Designing an antibody Fv against HypC

HypC is a small protein that assists in hydrogenase assembly.

Target sequence: MCLAVPMKVIEIDGNQAKVEMGGTMRTVGLDIIDPLPKVGDYVIVHAGFVINIIDEAEAQVILQDFQQMFGDDYEALI

Starting design: VH: EVQLVESGGGLVQPGGSLRLSCAASGFTHDYYYIHWVRQAPGKGLEWVASIFVFDGSTYYADSVKGRFTISADTSKNTAYLQMNSLRAEDTAVYYCARDVLGLAFVYWGQGTLVTVSS VL: DIQMTQSPSSLSASVGDRVTITCRASQSIGIDLAWYQQKPGKAPKLLIYSASNLASGVPSRFSGSRSGTDFTLTISSLQPEDFATYYCQQNDNYPLTFGQGTKVEIK

Structure prediction before any mutation:
Amino acid sequence: MCLAVPMKVIEIDGNQAKVEMGGTMRTVGLDIIDPLPKVGDYVIVHAGFVINIIDEAEAQVILQDFQQMFGDDYEALI
Amino acid sequence: EVQLVESGGGLVQPGGSLRLSCAASGFTHDYYYIHWVRQAPGKGLEWVASIFVFDGSTYYADSVKGRFTISADTSKNTAYLQMNSLRAEDTAVYYCARDVLGLAFVYWGQGTLVTVSS
Amino acid sequence: DIQMTQSPSSLSASVGDRVTITCRASQSIGIDLAWYQQKPGKAPKLLIYSASNLASGVPSRFSGSRSGTDFTLTISSLQPEDFATYYCQQNDNYPLTFGQGTKVEIK
Repeated sequence: MCLAVPMKVIEIDGNQAKVEMGGTMRTVGLDIIDPLPKVGDYVIVHAGFVINIIDEAEAQVILQDFQQMFGDDYEALI
Repeated sequence: EVQLVESGGGLVQPGGSLRLSCAASGFTHDYYYIHWVRQAPGKGLEWVASIFVFDGSTYYADSVKGRFTISADTSKNTAYLQMNSLRAEDTAVYYCARDVLGLAFVYWGQGTLVTVSS
Repeated sequence: DIQMTQSPSSLSASVGDRVTITCRASQSIGIDLAWYQQKPGKAPKLLIYSASNLASGVPSRFSGSRSGTDFTLTISSLQPEDFATYYCQQNDNYPLTFGQGTKVEIK
């Protein structure tokens, strides 16, 4: 089962982006998102792909929901 | 407070149809799964179907493919299980459950009973 | 499909006992395993996620561990409220599958 998490875009390279949350970095695909995100955007990553672009306030609400469900340990698992 | 409430269970004849609902409250976003899990009387847990609410992606157990359809209406915070061509072996308590990170079924409803009998 | 073979099917124990329940996956699932507790007439309740992480509000006497495809739920000192049925569940790949359950009864 794949994670659905907010992350921040750090770098874009063609069809891929580097994204981060809480010190964790990943390379994710941009193949199914239009328009493409920009560096500094917050995005939702699911199944290794960006599926939506969101603002920082929405990202924080979602991350607080995750923290309430799993505590701080969830960050080590993503 | 997060709550899930199932409804729509009842007695139905073989070959009949029912629609179960899973009403959710206390959620603030759509980036989560809803799962249906059933438990026949005196038996263990069996996964039935899943939906990722945001994009509508669905998954089904082989025992129900082609007969059951999972769906969601985000405007009502409700997921559904449409059950067609019901069989006696579909008799069970049906639970809905929520998963946010794909890690575990964190929140469960209390279940709704479906009895398929002549 | 990934089969989860849970053992034992039932056990009897006394308050204060150390209880272990095992679950074996038919193929590698990494750490994608959860444990649930279910009491009669109630919905299941999450105990452990990702093989070894304690869910919020779950007592520290519960723990989970993994060795390859073998997973263990341990209750270090059984309490009266722990008499229930326990299920493992893999969430690595669809179809999602549960073990058949372990009933823990008072001796």

The site comprised the N-terminus (M1 to L3), a strand surface including A4, H46 and I51, and a largely helical stretch from E58 to the C-terminus. Binder residues are labelled heavy or light, unlabelled ones are the target's, and numbering runs sequentially along each chain. All structures and outcomes were computed, so real binding may differ.

1. The first mutant combined heavy H29→I and Y31→V. The histidine had touched I62 and hydrogen-bonded to D65; the tyrosine had covered I44, I51 and I62 and bonded to N52. The predicted hold on the target loosened greatly, with no reliable placement. Neither aliphatic side chain could supply those hydrogen bonds, a possible cause.

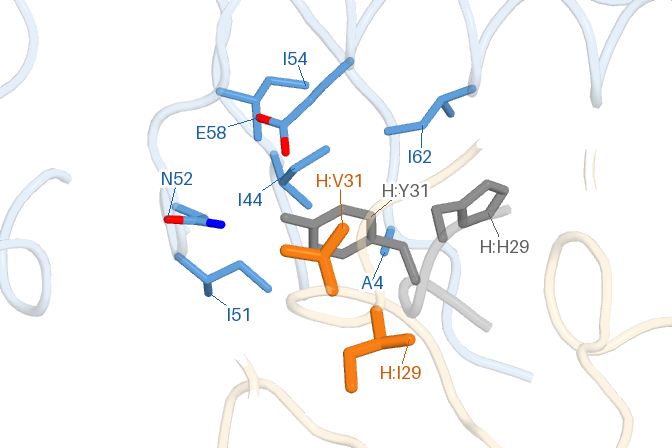
Heavy H29→I and Y31→V near I44, I51, N52 and I62, with old side chains gray, new ones orange and target residues blue. Each close-up shows one of several predicted models, with close polar atoms joined by dashes; the text counts only contacts that most of the models share.

2. Heavy F52→L and F54→W came with light N53→T. The phenylalanines had lain against A4, H46, I51 and N52, while the asparagine grazed L77. The computed verdict was strongly detrimental, and the binding mode became uncertain. The strand surface may have suited rings of the original size.

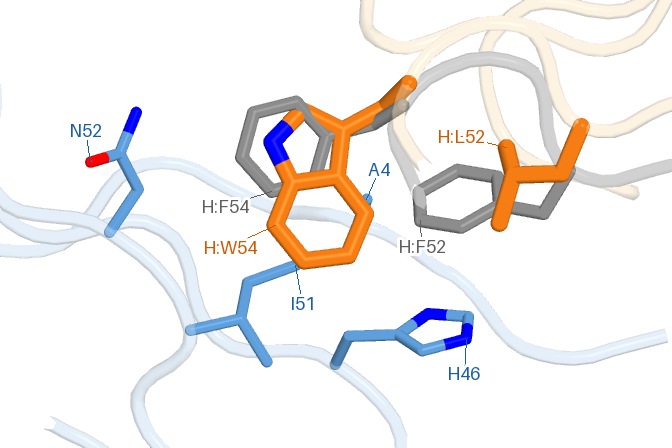
Heavy F52→L and F54→W beside A4, H46, I51 and N52.

3. This mutant carried heavy Y33→K, L101→M and G102→P. The tyrosine had touched M1 and bonded to H46, the leucine had met L3, F66, F70 and Y74, and the glycine had brushed M1 and C2. The modelled interface became far weaker, without a dependable arrangement. Losing the ring or stiffening CDR-H3 with proline could each have contributed.

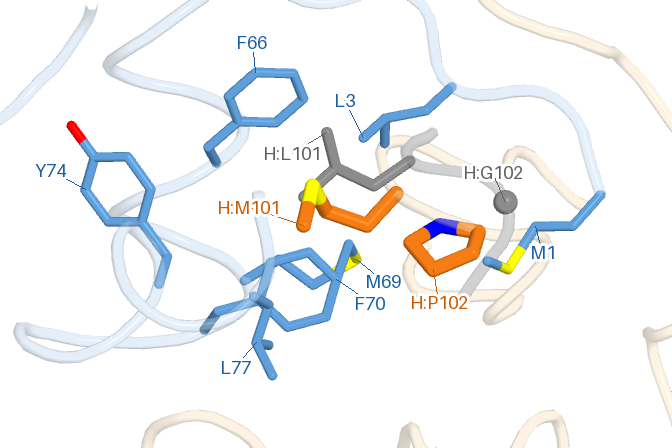
Heavy L101→M and G102→P near M1, L3, F66 and F70.

4. Light A55→V changed a residue without steady contact, and light D92→E one whose backbone had bonded to M1. The predicted hold tightened, making this the working design. The valine only grazed M69 and the glutamate M1, which explained little, although heavy L103 gained L3 and F66.

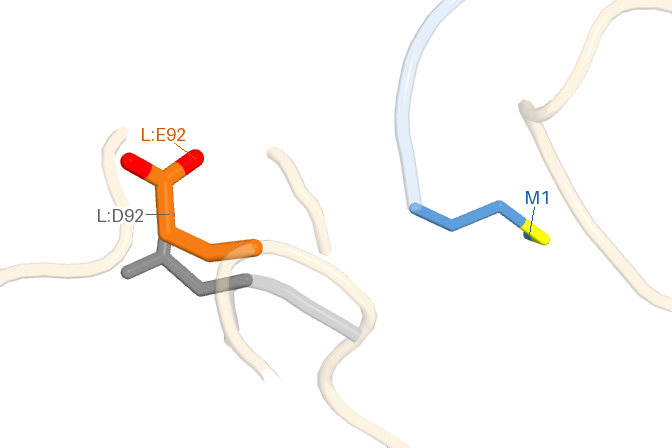
Light D92→E beside M1.

5. Heavy S57→E and light S50→R replaced serines lacking steady contacts, and light Y94→F altered a ring against M1. The computed verdict was beneficial, and all three were carried forward. The glutamate made no steady contact, the phenylalanine stayed on M1, and the arginine bonded to the L77 backbone. Its longer reach plausibly helped.

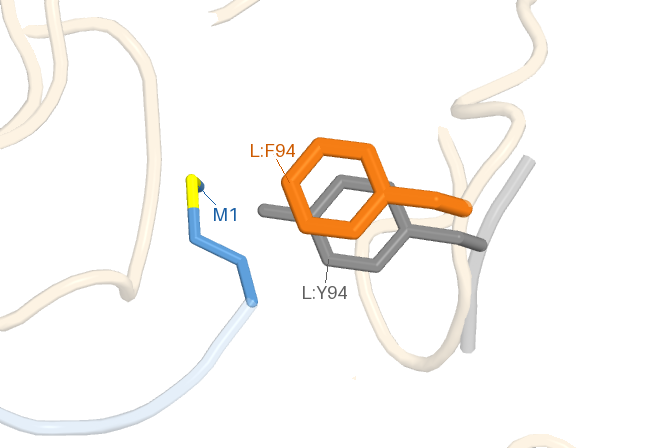
Light Y94→F beside M1.

6. Heavy F52→Y, at the ring contacting A4, H46 and I51, accompanied light N93→D, at the fringe of M1. The modelled interface became weaker. Both residues kept their partners, so the cause was unclear; the added hydroxyl or charge may have been poorly accommodated.

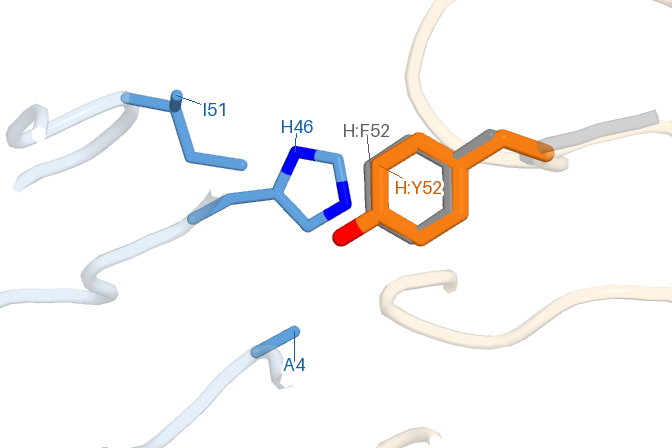
Heavy F52→Y beside A4, H46 and I51.

7. Next came heavy F54→N, D99→I and Y107→S. The phenylalanine had touched I51 and N52, the aspartate M1, and the tyrosine M69. The predicted hold loosened sharply, and the Fv could not be placed with confidence. Removing two rings probably sacrificed nonpolar contact, though the aspartate may also have mattered.

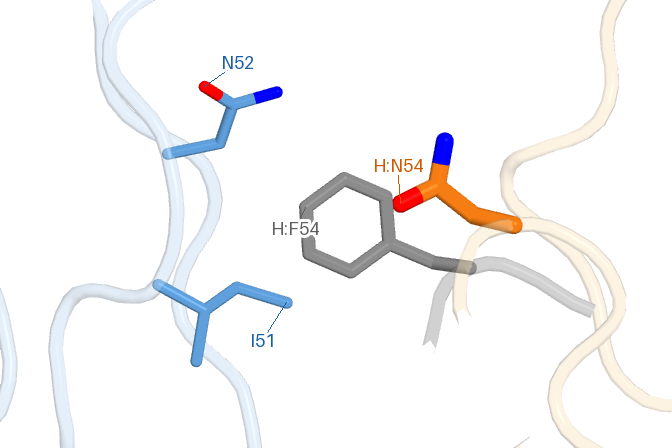
Heavy F54→N beside I51 and N52.

8. Heavy V100→I enlarged a residue resting on F66 and F70, and heavy Y107→D replaced the ring on M69. The computed verdict was detrimental. The isoleucine additionally reached D65 and M69, but the aspartate scarcely met M69 and heavy D99 lost M1. A charged group was probably a poor substitute beside methionine.

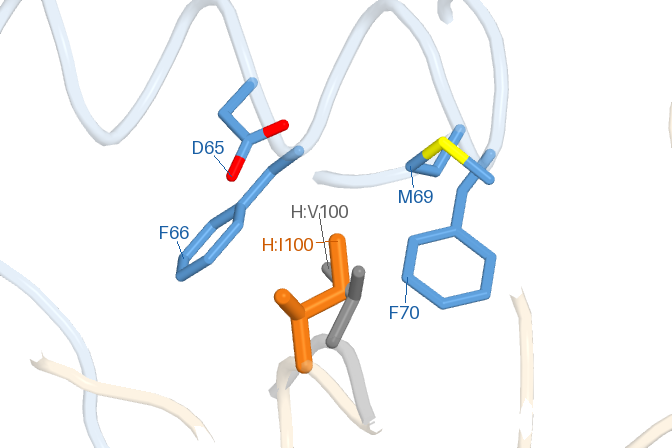
Heavy V100→I among D65, F66, M69 and F70.

9. Heavy H29→W and F52→H joined light Y49→L. The histidine had engaged I62 and D65, the phenylalanine A4, H46 and I51, and the framework tyrosine F70 and L77. The modelled interface became much weaker, with no trustworthy placement. Three contact patches changed together, leaving the cause unresolved.

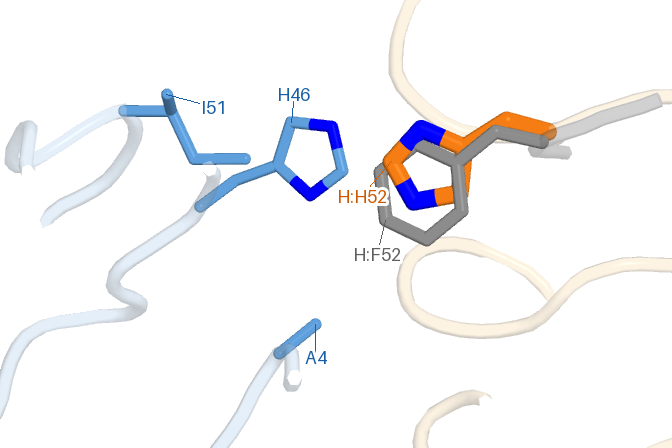
Heavy F52→H beside A4, H46 and I51.

10. Heavy L101→V shortened a side chain touching V5 and F66, while light N53→R changed one without steady contact. The predicted hold tightened, and this became the working design. The valine kept F66 and formed a backbone hydrogen bond with A4. The arginine lay against A76 and made a salt bridge with D73, to which light Y49 now also bonded. Closer backbone approach and charge pairing were both plausible contributors.

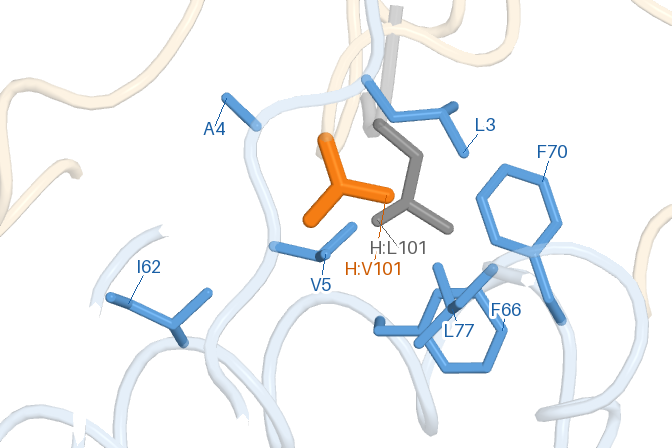
Heavy L101→V near A4, V5 and F66.

11. Heavy T28→K and L103→I came with light E92→R. The threonine had brushed V61, the leucine had contacted L3, F66, F70 and L77, and the glutamate's backbone had bonded to M1. The computed verdict was detrimental. The lysine touched V61 and the arginine kept the backbone bond, but the isoleucine lost L3 and L77. Branching nearer the backbone may have fitted this cluster less well.

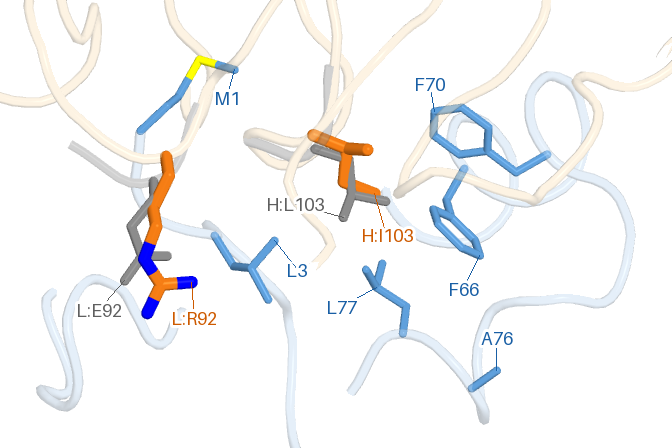
Heavy L103→I and light E92→R near M1, L3, F66, F70 and L77.

12. Light E92→L and F94→I both bordered M1, where the glutamate had supplied a backbone bond and the phenylalanine a ring contact. The modelled interface became far weaker. Both contacts survived, yet heavy Y33 lost H46 and its bond to the C2 backbone. The N-terminus may have been seated differently.

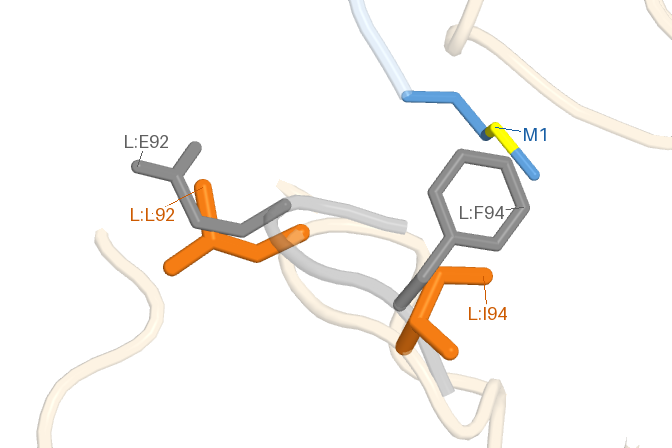
Light E92→L and F94→I beside M1.

13. Heavy V101→G accompanied light R53→N and F94→D. The valine had engaged A4 and F66, the arginine D73 and A76, and the phenylalanine M1. The predicted hold loosened greatly. Glycine kept the A4 backbone bond but lost F66, and neither new light residue made steady contact. Losing the salt bridge and nonpolar cover together probably accounted for this.

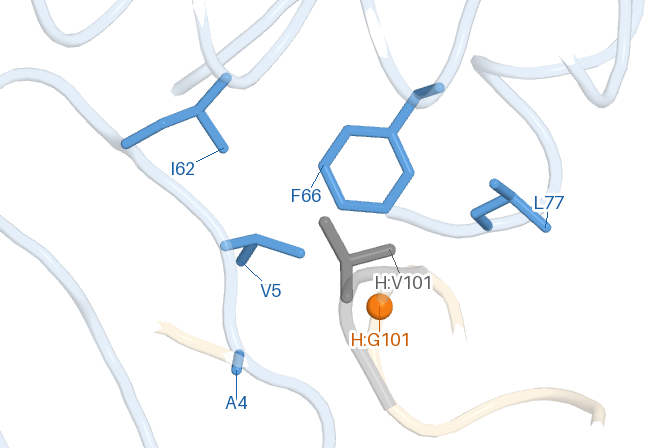
Heavy V101→G near A4, V5 and F66.

14. Light V55→L enlarged a residue skimming M69 and F70, and light E92→D shortened one bonded through its backbone to M1. The computed verdict was strongly detrimental. The leucine settled against F70 and the backbone bond remained, but heavy Y33 lost its bond to C2 and light Y49 its bond to D73. Small size changes may have shifted neighbouring residues.

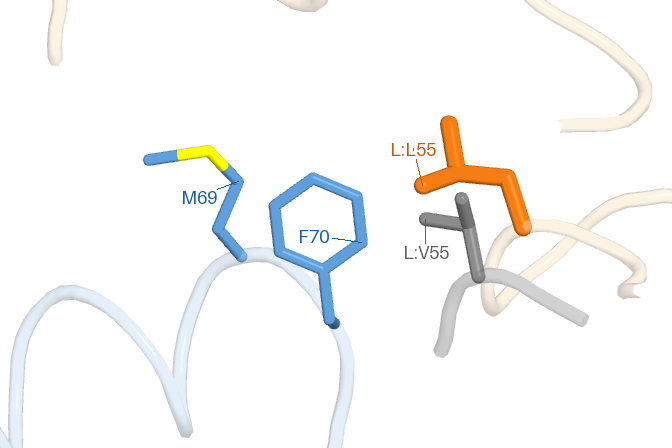
Light V55→L beside M69 and F70.

15. Heavy F52→H, at the ring on A4, H46 and I51, was paired with heavy D99→Y, next to M1. The modelled interface became far weaker, and the binding mode was again uncertain. A more polar ring on the strands or crowding at M1 could have been responsible.

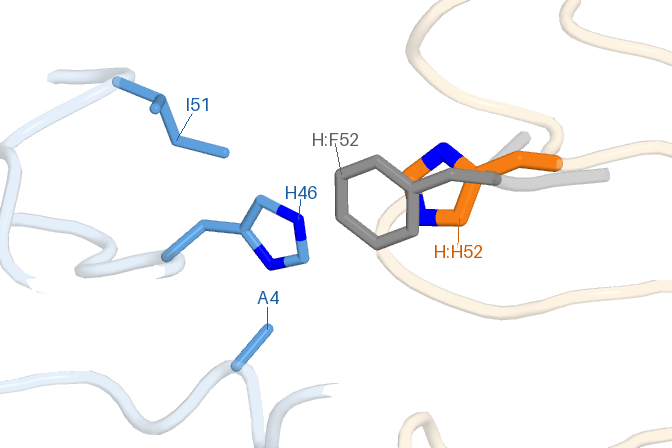
Heavy F52→H beside A4, H46 and I51.

The best design was mutant 10, predicted to bind far better than the start, with a confidently modelled interface. It carried heavy S57→E and L101→V, and light S50→R, N53→R, A55→V, D92→E and Y94→F.

Final design: VH: EVQLVESGGGLVQPGGSLRLSCAASGFTHDYYYIHWVRQAPGKGLEWVASIFVFDGETYYADSVKGRFTISADTSKNTAYLQMNSLRAEDTAVYYCARDVVGLAFVYWGQGTLVTVSS VL: DIQMTQSPSSLSASVGDRVTITCRASQSIGIDLAWYQQKPGKAPKLLIYRASRLVSGVPSRFSGSRSGTDFTLTISSLQPEDFATYYCQQNENFPLTFGQGTKVEIK

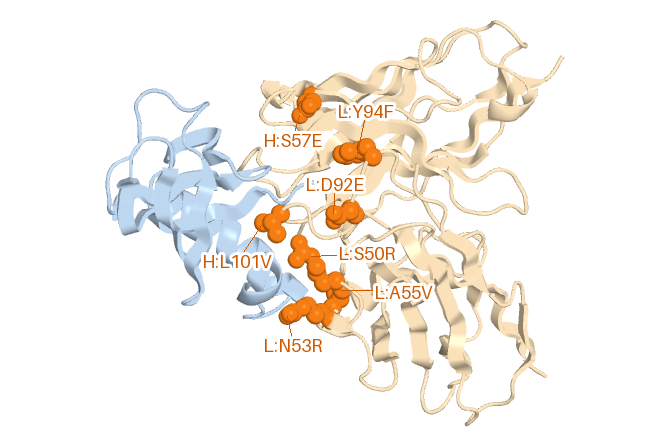
The whole final complex, with the target pale blue, the binder pale orange and side chains differing from the start as orange spheres.

Because replacements always came in groups, preferences at single positions remained inferences. On the strands, the predictions favored aromatic residues: heavy Y31, F52 and F54. Around M1 they favored heavy Y33, D99 and F105 and light F94, with backbone bonds from light N91 and E92. The cluster around F66 and F70 suited the aliphatic heavy V100, V101, L103 and V106, and heavy H29 rested on nearby I62. Toward the C-terminus, the favored partners were light Y49 and R53 for D73, and light R50 for the A76 backbone.

The predictions argued against mutants that replaced heavy F52, even with tyrosine, took the ring from light position 94, or changed the shape of heavy L103. They also cautioned against adding bulk merely to gain contacts, since both mutants with a snugger-looking heavy I100 or light L55 were predicted to bind less well.